A binder for this site on the Immunity protein 30 domain-containing protein from Bacillota faces a mixed surface. Hydrophobic side chains, spread across several helices, lie beside polar and charged ones, and covering the former risks cutting the latter off from water without supplying partners.

Target sequence: MIMSNFYELSEEEKQIIEDTKGKVAEITSEIFMLLNKQFDDTTELERQILATFCFGIINGIVFERDIPPLQAHSITHSLLVARFNYSEDQAEDFTQELINSTDEEYHPVMFSIIRRGIDGYRQYLNDDKAQLRVNIIEVLDIINSESD

The starting design is a 71-residue helical minibinder: MERLRELARKLMRLARKKMEENPDNKIEYIIILLFAVFIIMRLLIFEKIDEEEEEEIIEILEELIEKLEEE

Here is the predicted structure of the unmutated complex.
């Protein structure tokens, strides 16, 4: 009898995933606090860049907690809907774009932002708020550089 | 670790191509794509993988690549 990994979430695994969604939301709130901005103070492009940064953070947490890739996708989708005000369809499309952007040749800029998010999770874990803030500001400056 | 990274990127590109070719039947290719992404992200996060584990993953990636190339 062959069982699919898709069907086999224990109650413990489900709890870890829900706790992880909560942790991601907590870190996202910290990011806005470090920027001294509310969500409504951000542009759509800023939101996309911050969501891309958070995708790197999600992957850091996911590997720390041994969460399977399908559930990492689910956590990403949940963040976009719950914290970044995406519709379900918009979240599905952007999650796919984030996944594709783990290939540097597909989207070098998004790839570099994802890497910055991985660094951001490490900075968060080390309670290095000054470095995390600088990291986020440098990522957002990519917009200003390209808008010139 | 260069070999592992190259295979994971190749698998990503093949899975993505298969998803585009099969818009009404994507789920198998999405699972394969997410596995390749998992390997790439692990390499970015940890910088090292145990040699025995690396060889195991290489074999899996090569099998998945071969499967997708035959389809």
């Amino acid at each position: 009898m062959i069982m699919s990994n898709f069907y086999e979430l224990s109650e413990e695994e489900k709890q870890i995933i829900e706790d992880t969604k909560g942790k991601v939301a907590e870190i996202t709130s910290e990011i806005f606090m470090l920027l001294n901005k509310q969500f409504d103070d951000t542009t759509e492009l800023e939101r996309q860049i911050l969501a891309t940064f958070c995708f790197g953070i999600i992957n850091g947490i996911v590997f720390e907690r041994d969460i399977p890739p399908l559930q990492a996708h689910s956590i990403t989708h949940s963040l976009l809907v719950a914290r970044f005000n995406y519709s379900e369809d918009q979240a599905e499309d952007f999650t796919q774009e984030l996944i594709n952007s783990t290939d540097e040749e597909y989207h070098p800029v998004m790839f570099s932002i994802i890497r910055r998010g991985i660094d951001g999770y490490r900075q968060y874990l080390n309670d290095d708020k000054a470095q995390l803030r600088v990291n986020i500001i440098e990522v957002l400056d990519i917009i200003n550089s390209e808008s010139d | 670790m260069e070999r592992l990274r190259e295979l994971a990127r190749k698998l990503m590109r093949l899975a993505r191509k298969k998803m585009e070719e099969n818009p009404d039947n994507k789920i198998e290719y999405i699972i394969i794509l997410l596995f390749a992404v998992f390997i790439i992200m692990r390499l970015l996060i940890f910088e090292k993988i145990d040699e025995e584990e690396e060889e195991e993953i290489i074999e899996i990636l090569e099998e998945l690549i071969e499967k997708l190339e035959e389809e």

All structures and binding outcomes here are computed, and none has been checked by experiment. Each mutant is made from the current lead and compared with it. The first lead is the starting design, which has no reliable modelled position on the target.

## Mutant 1: R9E + F38T + I45T

R9E reverses a charge on binder helix 1, while F38T and I45T put small polar residues on helix 2. None of the original residues has assignable contacts. The combination is predicted to weaken binding. The binder still cannot be placed reliably, so contacts offer no explanation.

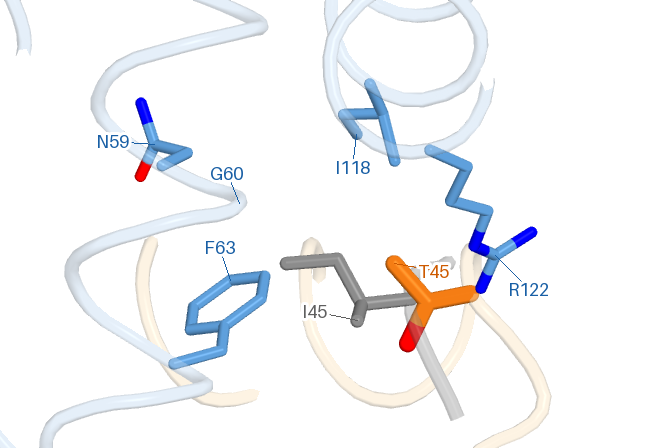
I45T near target N59, F63 and I118, with the old side chain gray, the new one orange and target residues blue. Here and below, any dashes link polar atoms that lie close in one sampled model; the text follows the consensus of the predictions, so the two can differ.

## Mutant 2: M41A

M41A trims a helix 2 methionine, whose partners are undefined, to a methyl side chain. Predicted binding weakens. Lost hydrophobic surface could be responsible, but the docking remains too uncertain to tell.

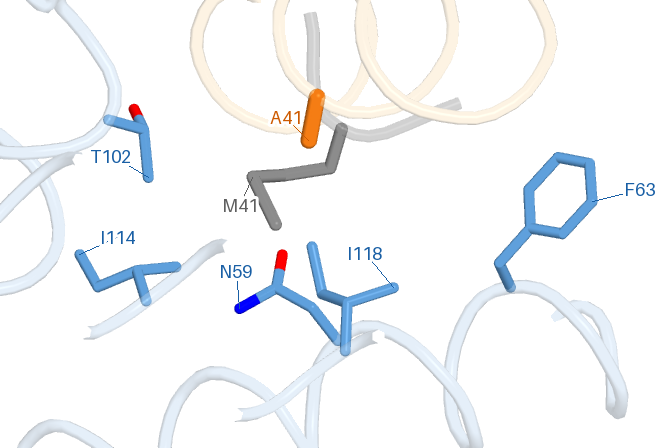
M41A with target N59, F63, T102, I114 and I118.

## Mutant 3: R13H + R16K + L33D

Two helix 1 arginines are replaced, and a helix 2 leucine becomes acidic. Again the old residues have no established partners. These mutations are predicted to weaken binding, and without a settled binding mode the cause stays open.

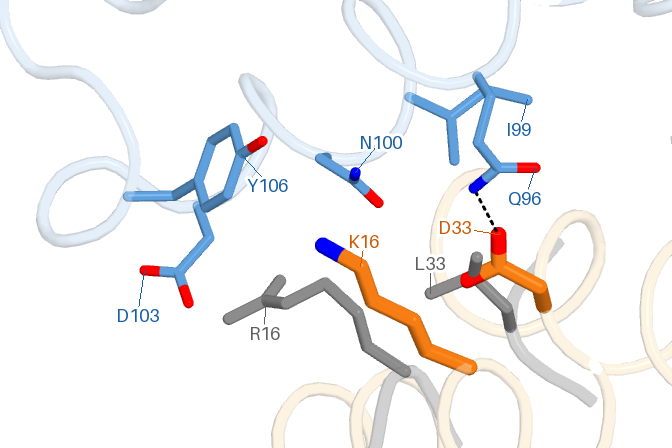
R16K and L33D with target I99, N100, D103 and Y106.

## Mutant 4: F38H

F38H exchanges a helix 2 phenylalanine, also without defined contacts, for a smaller, more polar ring. This is predicted to strengthen binding greatly, and the mutant becomes the current lead.

The binder now adopts a well-defined position, with H38 against target F63 and P69. Histidine may fit this spot better while still offering a flat face to both rings, though there is no dependable earlier complex for comparison.

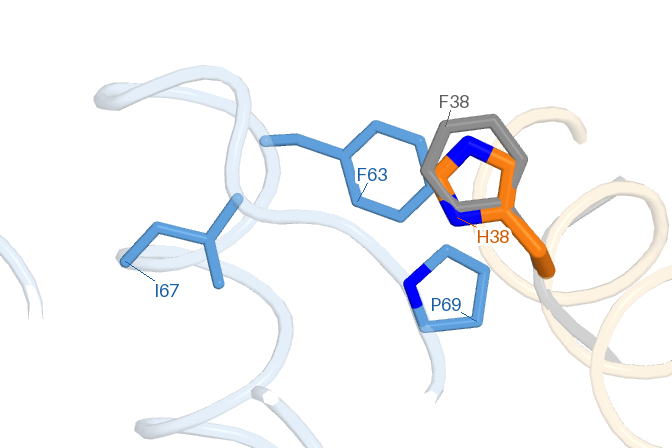
F38H with target F63, I67 and P69.

## Mutant 5: L34F + R42T + I45L

All three mutations fall on helix 2. In the lead, L34 touches target L70, H73 and I99, and R42 lies against target F63. I45 meets target N59, F63 and I118, and its backbone hydrogen-bonds to target R122.

Predicted binding weakens sharply, and the defined docking is lost. Reshaping several contact residues probably spoils the fit, but their individual effects cannot be separated here.

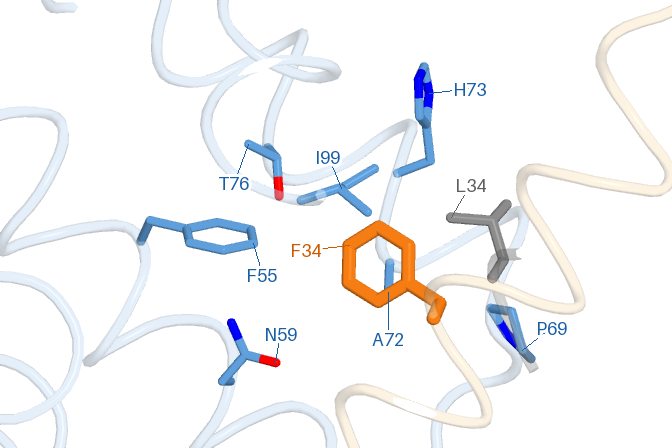
L34F with target P69, H73 and I99 among the surrounding residues.

## Mutant 6: L34I

L34I moves the branch point of the side chain that touches target L70, H73 and I99. The swap is predicted to weaken binding.

I34 keeps target L70 and H73 but trades I99 for P69. Binder V37 picks up target I99, while binder M12 loses target N100. Branching nearer the backbone seems to redistribute the packing unfavorably in this background.

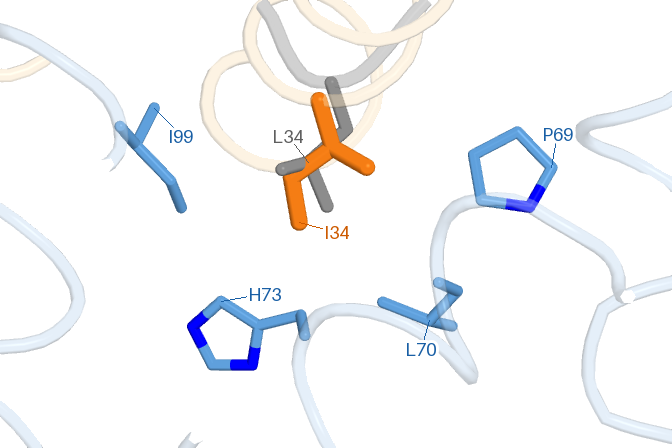
L34I with target P69, L70, H73 and I99.

## Mutant 7: R16S + H38M + F46D

Before mutation, R16 on helix 1 rests against target N100 and Y106. On helix 2, H38 contacts target F63 and P69, and F46 also meets F63. The three mutations together are predicted to weaken binding severely.

No reliable placement survives. Shortening R16, removing the H38 ring and putting a charge beside target F63 are all plausible causes.

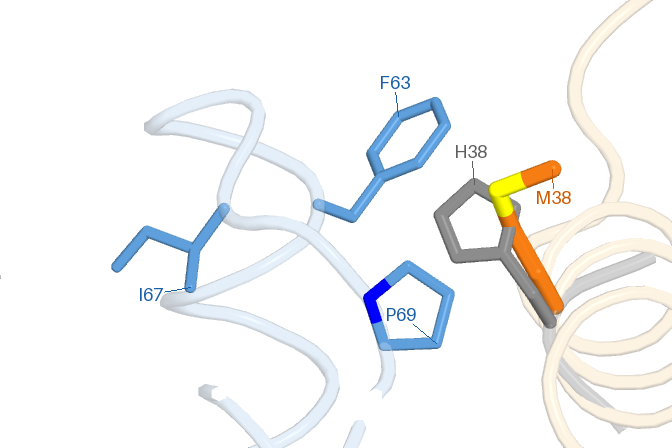
H38M with target F63, I67 and P69.

## Mutant 8: I45V

I45V removes one carbon from the residue touching target N59, F63 and I118. A large weakening of binding is predicted.

V45 retains target F63 and I118 and the backbone hydrogen bond to target R122, but no longer reaches N59. This lead may depend on the extra reach, although the contact change is modest for so large an effect.

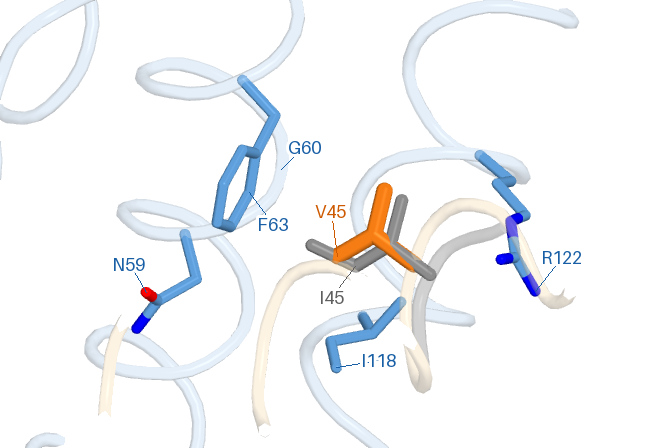
I45V with target N59, F63, I118 and R122.

## Mutant 9: L34F

Here L34F is made alone, enlarging the side chain that sits among target L70, H73 and I99. It is predicted to weaken binding drastically, and the binder loses its defined position.

The rigid ring is probably too bulky for this space. This mutation alone could account for the result of mutant 5, which leaves the effects of R42T and I45L unknown.

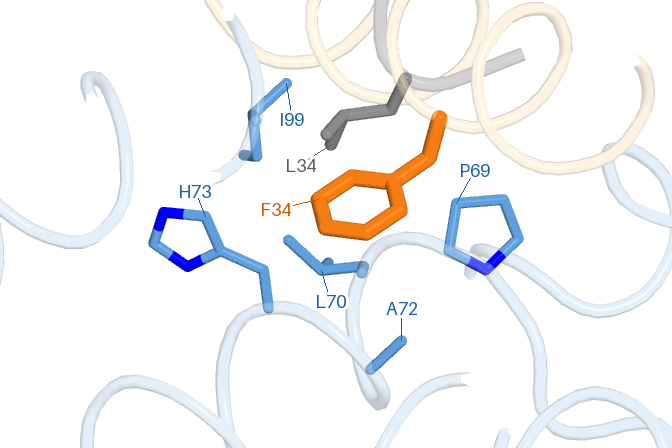
L34F with target P69, L70, A72, H73 and I99.

## Mutant 10: V37S

V37 on helix 2 makes a packing contact with target T102, and V37S gives it a smaller side chain with a hydroxyl. Binding is predicted to strengthen substantially, making this the current lead.

S37 hydrogen-bonds to target T102, likely supplying a polar partner that valine cannot. The gain comes even though binder M41 loses contact with target I114 and I118, and binder L44 with target R115.

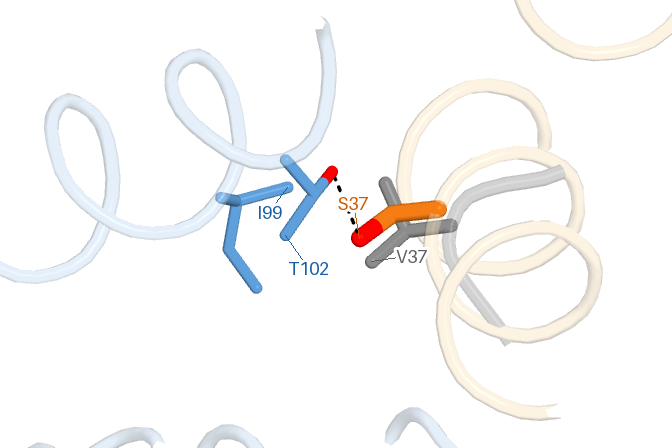
V37S with target I99 and T102.

## Mutant 11: F46L

F46L replaces an aromatic neighbor of target F63 with an aliphatic one. Predicted binding is essentially unchanged, so the lead keeps F46. Leucine still touches target F63, suggesting that a hydrophobic contact suffices here without a ring.

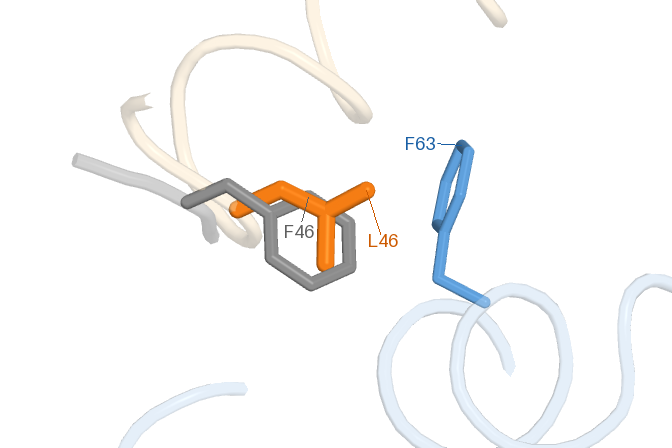
F46L with target F63.

## Mutant 12: M12H + I30D + M41W

M12 on helix 1 contacts target N100 and D103. On helix 2, I30 only grazes target Q96, while M41 lies against target N59, F63 and T102. This set is predicted to weaken binding markedly.

The binder shifts, and W41 meets target F111, I114 and I118 instead. H12 hydrogen-bonds to target T102, and D30 and binder K26 to target Q96. However, S37 loses its bond to target T102, H38 leaves target P69, and I45 leaves target N59. Tryptophan's bulk may drive the displacement, though it is not tested alone. The new contacts apparently fail to compensate.

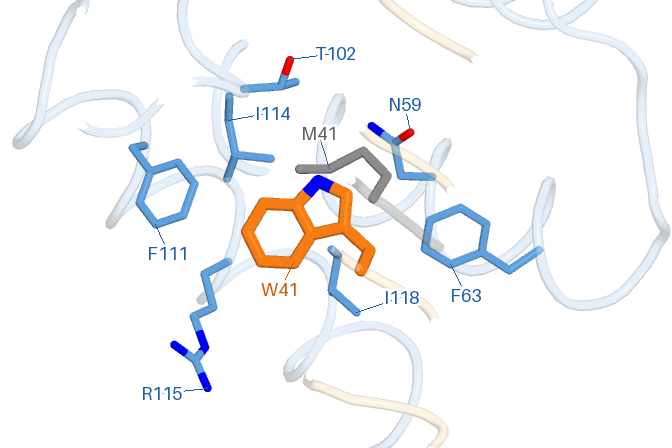
M41W with target N59, F63, T102, F111, I114 and I118.

## Mutant 13: M12Q + I30Y + R42K

M12 again starts against target N100 and D103, I30 at the edge of target Q96, and R42 against target F63. The combination is predicted to strengthen binding and becomes the current lead.

Q12 hydrogen-bonds to target T102 and touches D103. Y30 spreads across target H73, Q96 and I99, with a hydrogen bond to H73, while K42 maintains the F63 contact. Binder R16 gains a hydrogen bond to target N100, and S37 gains one to the backbone of target I99. A fuller polar network and broader packing probably both help, but no single mutation can be credited.

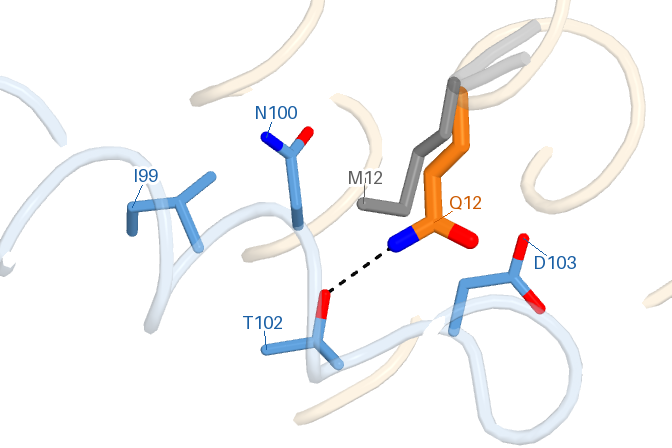
M12Q with target I99, N100, T102 and D103.

## Mutant 14: R9K + L34H + K42L

R9 hydrogen-bonds to the backbone of target T102 and touches D103. L34 occupies its site among target L70, H73 and I99, and K42 leans on target F63. Mutating all three is predicted to weaken binding considerably.

K9 makes no persistent target contact. H34 keeps its neighbors and adds a hydrogen bond to target H73, L42 still meets target F63, and Q12 gains a bond to the backbone of target I99. Losing the arginine's hold or burying a polar ring at 34 could outweigh these additions.

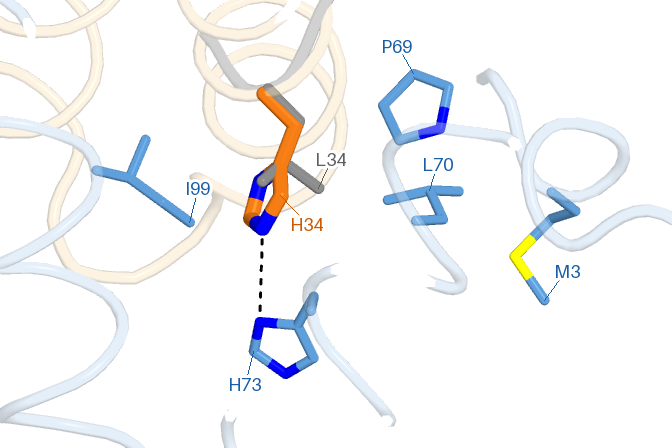
L34H with target M3, P69, L70, H73 and I99.

## Mutant 15: L34I + I39V + I45V

On helix 2, L34 touches target L70, H73 and I99, I39 has no lasting target partner, and I45 meets target N59, F63 and I118. The prediction is for little change in binding, and the lead stays.

I34 now adds target P69 without giving up I99, whereas V45 again loses target N59. V39 makes no stable contact. L34I and I45V each weakened predicted binding in an earlier lead, so their cost appears to depend on context. The added hydrogen bonds may cushion them, or the three mutations may offset one another.

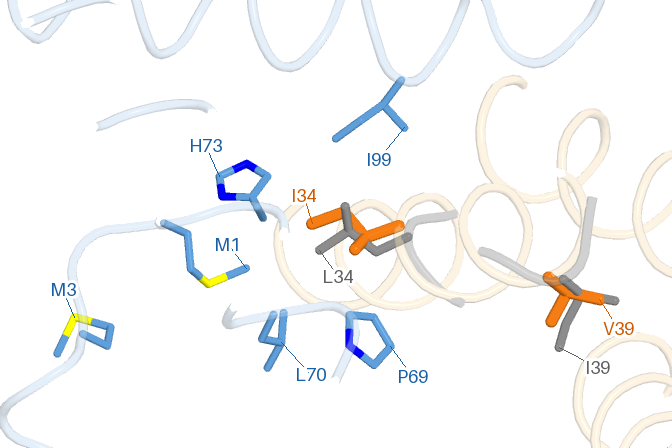
L34I and I39V with target M3, P69, L70, H73 and I99.

## Mutant 16: E20K

E20K reverses the charge of a helix 1 residue with no consistent target contact. Predicted binding holds about level, and the mutation is not kept. K20 also finds no partner, which probably explains the indifference.

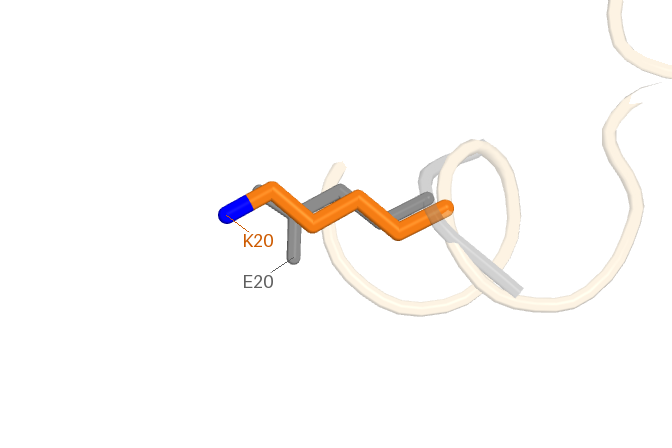
E20K, with no target residue near enough to be drawn.

## Mutant 17: K26Y

K26Y places an aromatic side chain early in helix 2, where lysine has no regular target contact. Binding is predicted to stay much the same, leaving the lead in place. Y26 hydrogen-bonds to target Q96, but such a peripheral bond may do little more than replace one with water.

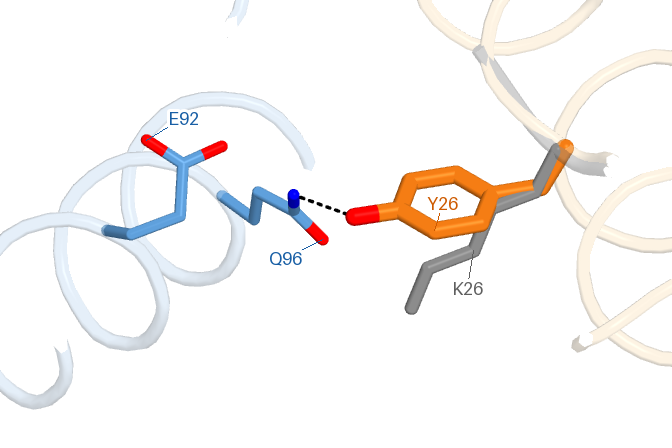
K26Y with target E92 and Q96.

## Mutant 18: R13E

R13 on helix 1 forms salt bridges with target D103 and E105, and R13E reverses its charge. No appreciable change in binding is predicted, and the lead retains R13.

E13 loses both bridges. In addition, R16 loses its hydrogen bond to target N100, and L34 its contact with target H73. The contacts do not explain this tolerance, although water-exposed salt bridges often contribute little.

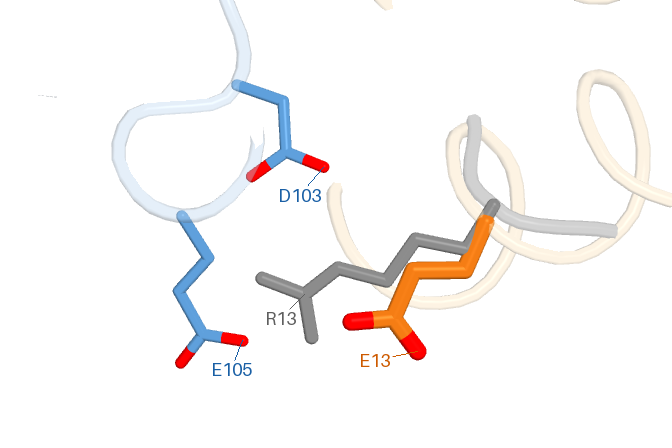
R13E with target D103 and E105.

## What the target wants

The best design is mutant 13, which carries M12Q + I30Y + V37S + H38F's reverse, F38H, + R42K. It has a confidently modelled interface and is predicted to bind far more strongly than the starting design.

Final sequence: MERLRELARKLQRLARKKMEENPDNKIEYYIILLFASHIIMKLLIFEKIDEEEEEEIIEILEELIEKLEEE

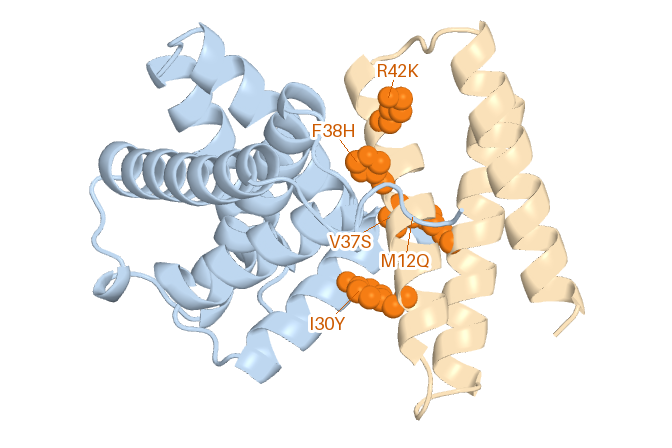
The final complex, with the target pale blue, the binder pale orange and side chains that differ from the start as orange spheres.

The predictions favor a largely hydrophobic helix 2 with well-placed polar residues. The clearest gains come from histidine at binder position 38, against target F63 and P69, and serine at 37, hydrogen-bonded to target T102 and the I99 backbone. Around them, the favored residues are leucine at 34 among target L70, H73 and I99, methionine at 41 against target N59, F63 and T102, and isoleucine at 45 reaching target N59, F63 and I118. Position 46 covers target F63 about equally well with phenylalanine or leucine.

On helix 1, R9, Q12 and R16 supply polar partners for target N100, T102 and D103, while Y30 on helix 2 covers target H73, Q96 and I99. Support for these comes only from contacts and combined mutations. Positions 13, 20 and 26 tolerate the substitutions tried.

The predictions argue against phenylalanine at 34 or 38, valine at 37 and alanine at 41. Isoleucine at 34 and valine at 45 are risky, with costs that depend on the surrounding sequence, and tryptophan at 41 is suspect. Extra hydrogen bonds appear most useful when they leave the central packing in place.